# Design review of a nanobody against an Actinomycetes DUF3224 domain-containing protein

Target sequence: MNETHRATGSIESKSWEQSDFAGGDGPALAVAKGSDLYRGGIEGEAEWQGLTCTAADGSGSFDSLQRTRCTLGGRTGSFVLRMTGTFEATGDSRADWSVVPGSGTGELAGLAGSGGYESTAGTHTYTLTYHFE

Starting nanobody, numbered sequentially along the chain: QVQLVESGGGLVQAGGSLRLSCAASGRTVSDYTMGWFRQAPGKERDIVAAIRPRSDATYYADSVKGRFTISRDNAKNTVYLQMNSLKPEDTAVYYCNAFPGLFISTGASASWGQGTQVTVSS

Predicted structure:
Amino acid sequence: MNETHRATGSIESKSWEQSDFAGGDGPALAVAKGSDLYRGGIEGEAEWQGLTCTAADGSGSFDSLQRTRCTLGGRTGSFVLRMTGTFEATGDSRADWSVVPGSGTGELAGLAGSGGYESTAGTHTYTLTYHFE
Amino acid sequence: QVQLVESGGGLVQAGGSLRLSCAASGRTVSDYTMGWFRQAPGKERDIVAAIRPRSDATYYADSVKGRFTISRDNAKNTVYLQMNSLKPEDTAVYYCNAFPGLFISTGASASWGQGTQVTVSS
């Protein structure tokens, strides 16, 4: 019987890089990448890379992959999240994510789950609901 | 819209330091991706450094990493560029930039200052 667990906590963004592409009329497109620190139910570091689409008013969307190297619920390893999100002109953002099947390593082998994050008003918090297959 | 005024430029010897300031009014700097761009004679305007709204996440061009530091003082509504170990190649007009959202942009929604000249003599 597979028990479902829930991890919550905060994210600290450290740095990013971006390369704009396919310039022209309409929203701006970029390849972006960066690194974040995770605290709470996930304790570790993450590296992500994705594609961004930014409207003239500064709002936009992104799709990305992230590898997180961490301890999750007392288990040490790594896993990959696939995420899709949006951001507002204010910089507020949110994402939905799911664990890429088969991506768990070490003690995280068999990890499956979904969740997301929200970033508003100086907070950047996440939830991951997960189990092991 | 936010209004931006740069200051702190000047003539400096190679190896020296300068600190640029970008004072904002009308809106709060923490609501923008704030950046510094520079334009050397005959060149396009290039990104130098940026700092995200609401966080300390930063971006630096490879040519300035380890030498330049961007920072934000919300109480003074001001963004700074500390430039150390200056080289003649850093000679340019430096522009402060504010863009809503999370990413560096030169689009129509961006606000620009008037620019401040930095000249690094060899």

All structures were computed models, and all binding outcomes were predictions drawn from them rather than measurements.

## I51P/A57P/T58I

With I51P/A57P/T58I in CDR2, the starting design remained by far the better predicted binder. Nanobody Ile51 had grazed target Trp16, Ala57 had rested on target Ser13, and Thr58 had shared a backbone hydrogen bond with Trp16. The variant could not be placed reliably on the target. Two prolines may have distorted the loop, since proline restricts the backbone and lacks an amide hydrogen, but no swap was isolated.

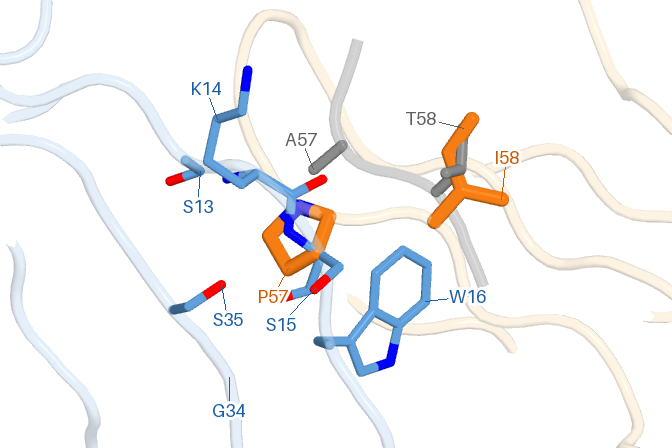
A57P and T58I laid onto the earlier pose near target Ser13 and Trp16, with old side chains gray, new ones orange and target residues blue. These views use one predicted model apiece and draw its polar contacts as dashes; a bond that most other predictions lack is treated as absent in the text.

## P53A/A57L/I104F

For the P53A/A57L/I104F variant, predicted affinity improved greatly, and it became the current lead. In CDR2, where Ala57 had reached only target Ser13, the longer Leu57 lay along the strand from Ser13 to Trp16. Ala53 gave up proline's faint contact with target Thr90 and Gly91. In CDR3, Phe104 kept isoleucine's contacts with target Trp16 and Gln18, including the hydrogen bond from its backbone to Gln18.

Elsewhere, nanobody Arg54 lost its salt bridge to target Asp92, Thr58 its hydrogen bond to target Trp16, and Leu102 its contact with target Phe87. Fuller coverage of the strand by larger hydrophobic side chains plausibly outweighed these losses, although the gain could not be assigned to one swap.

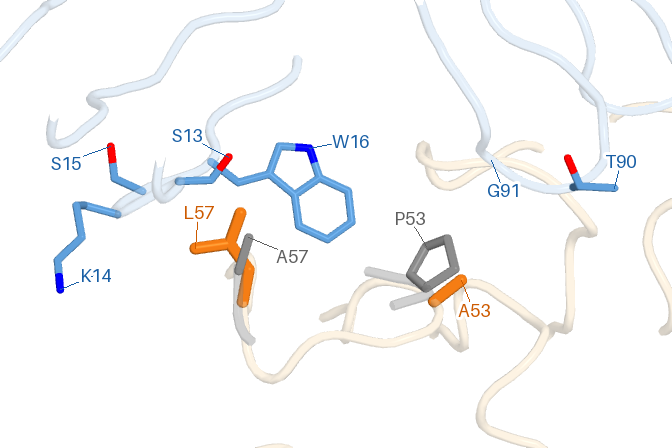
A57L and P53A with target Ser13 through Trp16, Thr90 and Gly91.

## S109Y

S109Y in CDR3 was expected to weaken binding relative to the current lead. The serine had hydrogen-bonded to the backbone of Ala56, in a target loop. Tyrosine lost that bond and lay against target Gly26, Ala55 and Ala56. Its wider reach did not help, which suggested that a bulky ring suited this loop poorly.

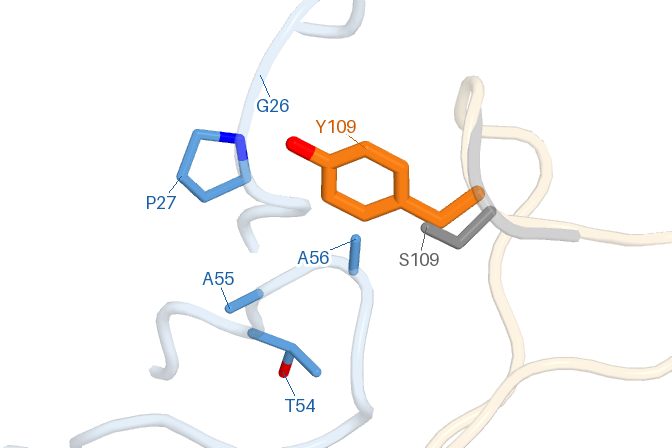
S109Y near target Gly26, Ala55 and Ala56, with the old binder laid onto the new pose.

## S109D

Once S109D was made, the current lead was outperformed in predicted binding, and the swap was carried forward. Nanobody Asp109 also lacked the serine's hydrogen bond, but it sat against target Ala56 and Asp57, while nanobody Leu102 regained its contact with target Phe87. A compact polar residue may have let CDR3 settle more favorably. Charge pairing offered no explanation, because the two aspartates would tend to repel.

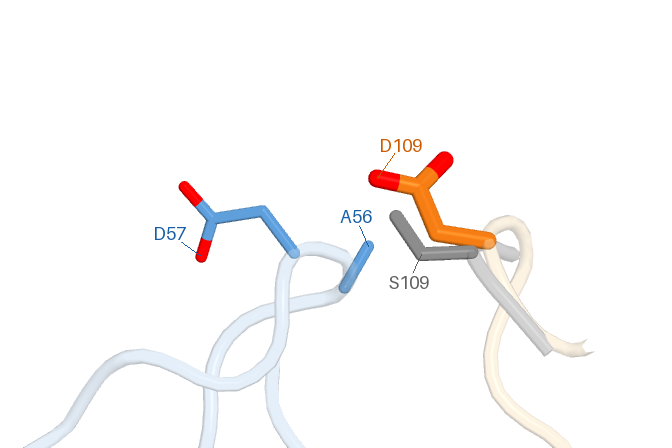
S109D beside target Ala56 and Asp57.

## G101H

For the G101H variant, computed affinity fell far below that of the current lead. Gly101 in CDR3 had formed a backbone-to-backbone hydrogen bond with target Ala89, and with histidine no dependable binding arrangement emerged. Such a close approach between main chains probably left little room for a side chain.

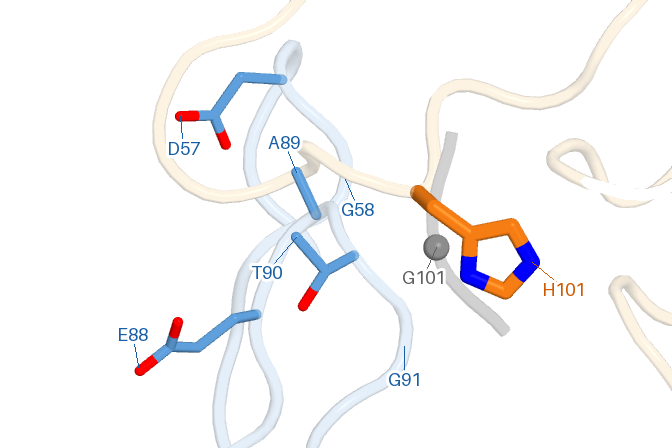
G101H laid onto the earlier pose near target Asp57, Gly58 and Ala89.

## T58A

T58A in CDR2 was expected to leave binding about as it was, so the current lead kept its threonine. Both residues only brushed target Trp16. The threonine's hydroxyl and methyl groups apparently added little, which fitted the fact that its bond to the target in the starting design had run through the backbone.

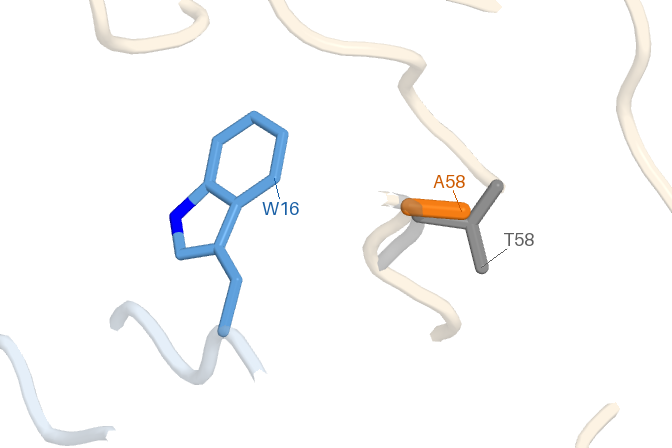
T58A beside target Trp16.

## T58F/P100Q/D109I

With T58F/P100Q/D109I in place, the current lead was still the better binder in the models. Nanobody position 58 remained marginal to target Trp16, as did position 100 to target Asp57, Gly58 and Ala89. Ile109 lost the aspartate's contacts with target Ala56 and Asp57, and nanobody Phe99 came away from target Thr54, Ala56 and Gly58. Loosening along this side of CDR3 was a likely cause, though any of the swaps could have contributed.

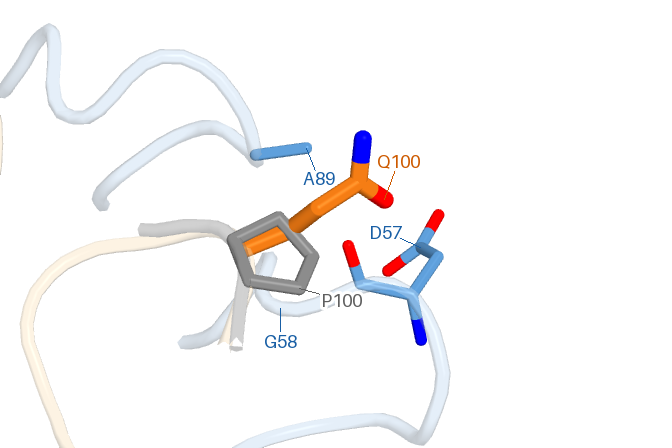
P100Q near target Asp57, Gly58 and Ala89.

## L57K/Y59E/L102I

For the L57K/Y59E/L102I variant, predicted affinity dropped steeply from the current lead, and the modeled placement was uncertain. In CDR2, Leu57 had covered target Ser13 through Trp16, and Tyr59 had lain over target Trp16, Glu17 and Gln18. In CDR3, Leu102 had met target Phe87 and Gly91. The swaps put charges into a packing surface, including a glutamate that might repel Glu17, and moved the branch point of side chain 102. Their separate costs remained unknown.

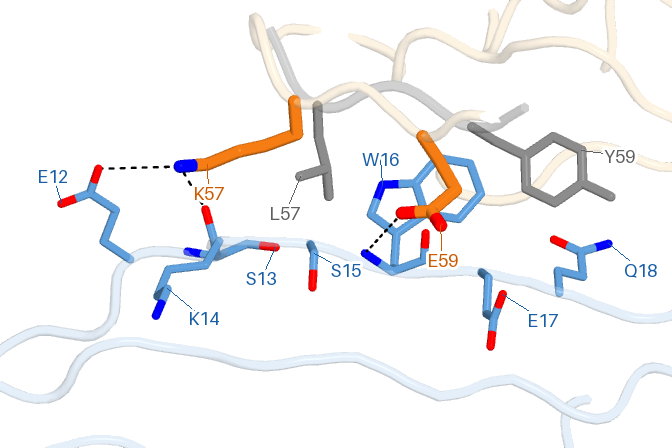
L57K and Y59E along target Glu12 through Gln18.

## T106D

T106D in CDR3 was expected to improve binding, and this variant became the current lead. Neither threonine nor aspartate made a lasting contact with the target, so the contacts did not explain the gain. An effect on the loop's preferred shape was possible but unproven.

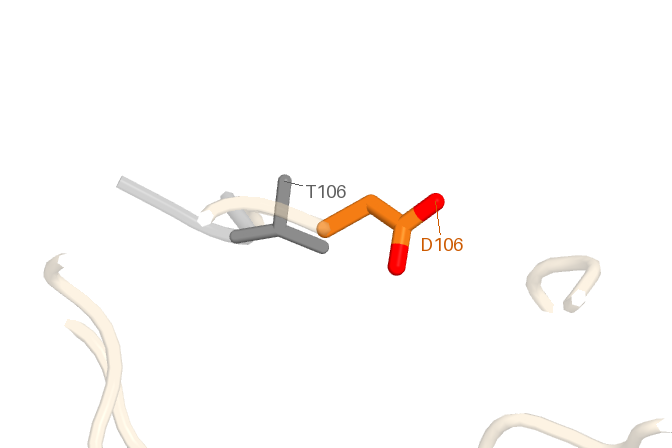
T106D, with no target residue close enough to be drawn.

## F104L

After F104L in CDR3, the current lead remained much the stronger predicted binder. Phe104 had pressed against target Trp16 and Gln18 while its backbone hydrogen-bonded to Gln18, whereas the leucine variant found no reliable fit. Hydrophobicity alone seemed insufficient. Isoleucine had supported the same contacts in the starting design, so the likelier explanation was side-chain shape in this setting, rather than an absolute need for a ring.

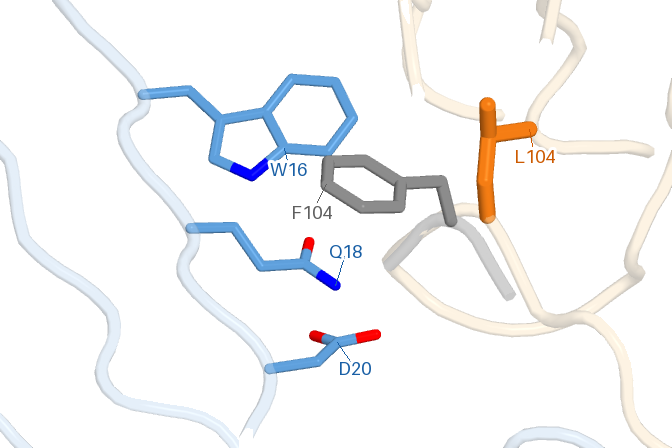
F104L laid onto the earlier pose near target Trp16, Gln18 and Asp20.

## R52M

For the R52M variant, modeled affinity declined sharply against the current lead. Arg52 in CDR2 had lain against target Trp16, and the methionine variant gave no trustworthy complex. Arginine's flat, positively charged end can interact favorably with an indole ring. Methionine offered length without that charge or shape, which may have accounted for the loss.

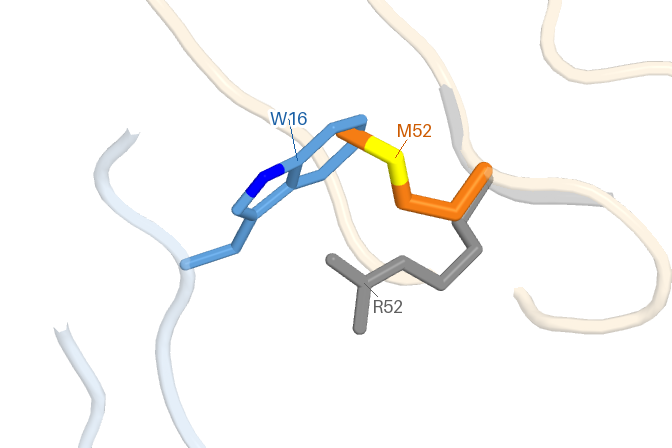
R52M laid onto the earlier pose beside target Trp16.

## R52M/L57A/D109N

R52M/L57A/D109N was expected to bind far more weakly than the current lead. The nanobody took a different orientation: Met52 and Ala57 met target Thr90 instead of the Trp16 strand. Nanobody position 109 left target Ala56, with the asparagine touching target Ser15 and hydrogen-bonding to the Trp16 backbone. These new contacts probably reflected loss of the original fit. R52M had been damaging alone, but the roles of the other swaps could not be separated.

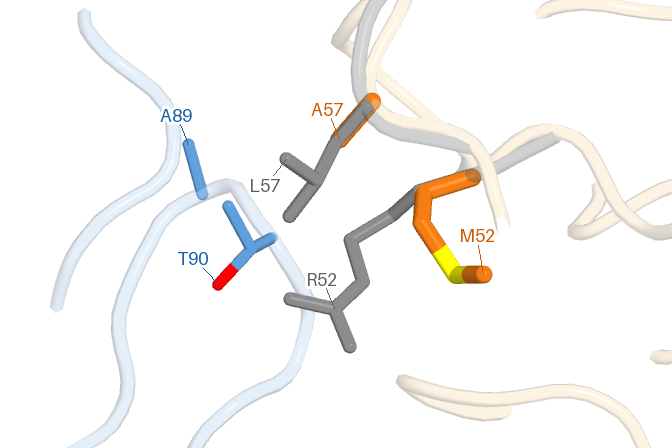
L57A and R52M near target Ala89 and Thr90, with the old binder laid onto the new pose.

## R52K/Y59F/F103L

With R52K/Y59F/F103L applied, the current lead stayed far ahead in predicted binding. In CDR2, Lys52 still met target Trp16, and Phe59 retained tyrosine's contacts with target Trp16 and Glu17. In CDR3, Leu103 kept target Gln18 and Thr52 but no longer reached Phe87. Losing that contact between aromatic residues may have mattered, as may removing the arginine's guanidinium group or the tyrosine's hydroxyl.

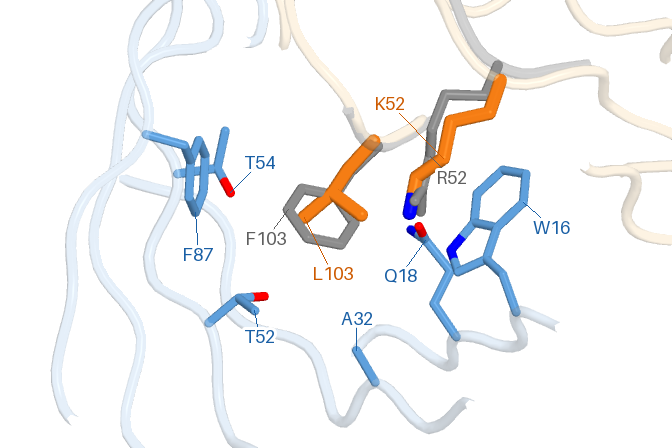
F103L and R52K with target Trp16, Gln18, Thr52 and Phe87.

## F104S

For the F104S variant, predicted affinity was far lower than for the current lead, and no well-defined complex emerged. Serine could in principle have kept the backbone hydrogen bond to target Gln18, but it offered little surface to replace the ring against target Trp16 and Gln18. Together with F104L, this suggested that CDR3 needed well-fitted bulk here.

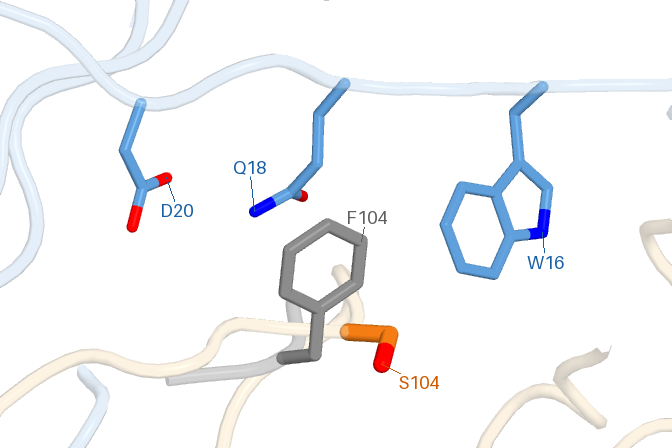
F104S near target Trp16, Gln18 and Asp20.

## R52K

R52K alone was expected to weaken binding compared with the current lead. Nanobody Lys52 preserved both the positive charge and the contact with target Trp16, and the setback was milder than with methionine. That order suggested that charge helped and that arginine's planar group added something further. The larger decline with R52K/Y59F/F103L also implied a cost from at least one of those other swaps.

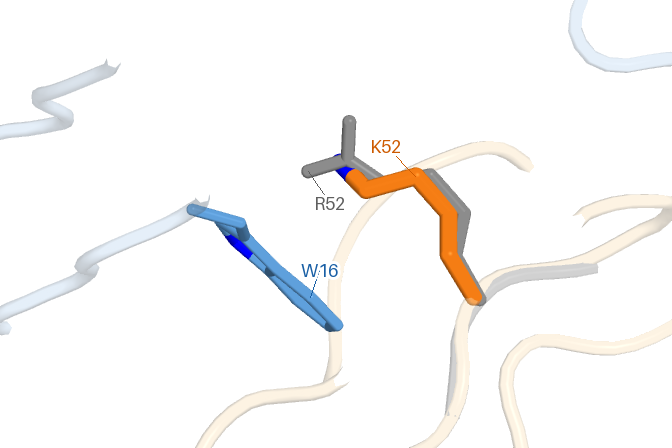
R52K beside target Trp16.

## R54A

When R54A was introduced in CDR2, the current lead remained the better predicted binder by a wide margin. Arg54 had hydrogen-bonded to the backbone of target Thr90, whereas alanine held no consistent contact. Even without its original salt bridge to target Asp92, the long arginine side chain appeared to be an important tether to this loop.

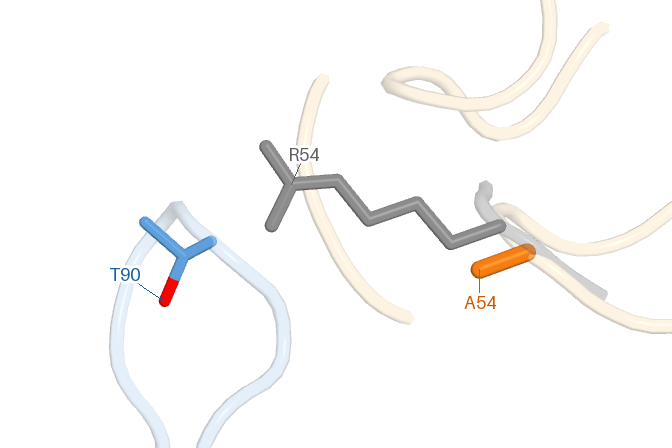
R54A near target Thr90.

## G101A

For the G101A variant, computed affinity declined heavily relative to the current lead. Nanobody Gly101 had bonded to the backbone of target Ala89, but adding just a methyl group left the complex without a credible arrangement. As with histidine, the cause could have been crowding or the loss of a backbone conformation that glycine adopts most easily.

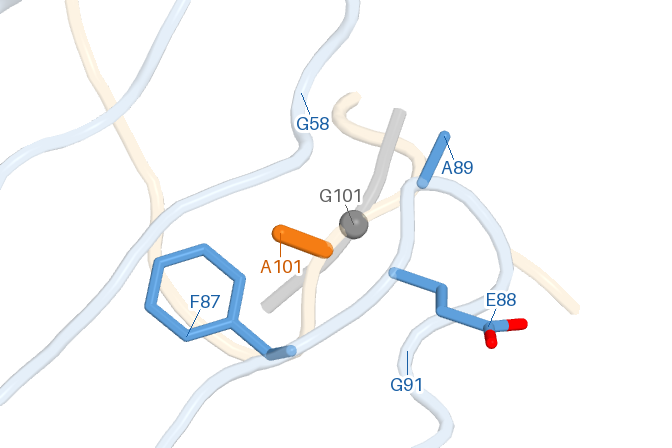
G101A near target Gly58, Phe87 and Ala89.

## The final design and what the target favored

The best design carried P53A/A57L/I104F/T106D/S109D. It was predicted to bind far better than the starting nanobody, and its interface was modeled with confidence.

Final sequence: QVQLVESGGGLVQAGGSLRLSCAASGRTVSDYTMGWFRQAPGKERDIVAAIRARSDLTYYADSVKGRFTISRDNAKNTVYLQMNSLKPEDTAVYYCNAFPGLFFSDGADASWGQGTQVTVSS

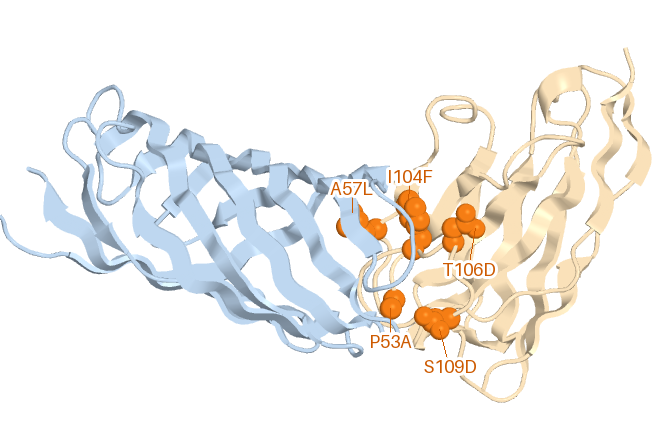
The whole final complex, with the target pale blue, the binder pale orange and side chains that differ from the start as orange spheres.

The predictions favored a binder that surrounded target Trp16, here with nanobody Thr33, Ala50, Arg52, Leu57, Tyr59 and Phe104. Single swaps supported arginine at 52 over lysine or methionine, and phenylalanine at 104 over leucine or serine. Hydrophobic Leu57 and aromatic Tyr59 covered the same strand, although they were tested only in combinations. Framework Lys65 added a salt bridge to target Glu17.

Around target Phe87 through Gly91, the models favored a long hydrogen-bond donor, arginine, at nanobody position 54 and glycine at 101, with hydrophobic Leu102 and Phe103 against Phe87. Nanobody Phe99 and Asp109 covered the region around target Ala56. Aspartate was preferred at both 109 and 106, the latter without a direct contact, while position 58 tolerated alanine.

The predictions argued against adding a side chain at nanobody position 101, replacing Arg52, shortening Arg54 or Phe104, and placing tyrosine at 109. On the weaker evidence of combined swaps, they also discouraged prolines at 51 and 57, charges at 57 and 59, and loss of the ring at 103.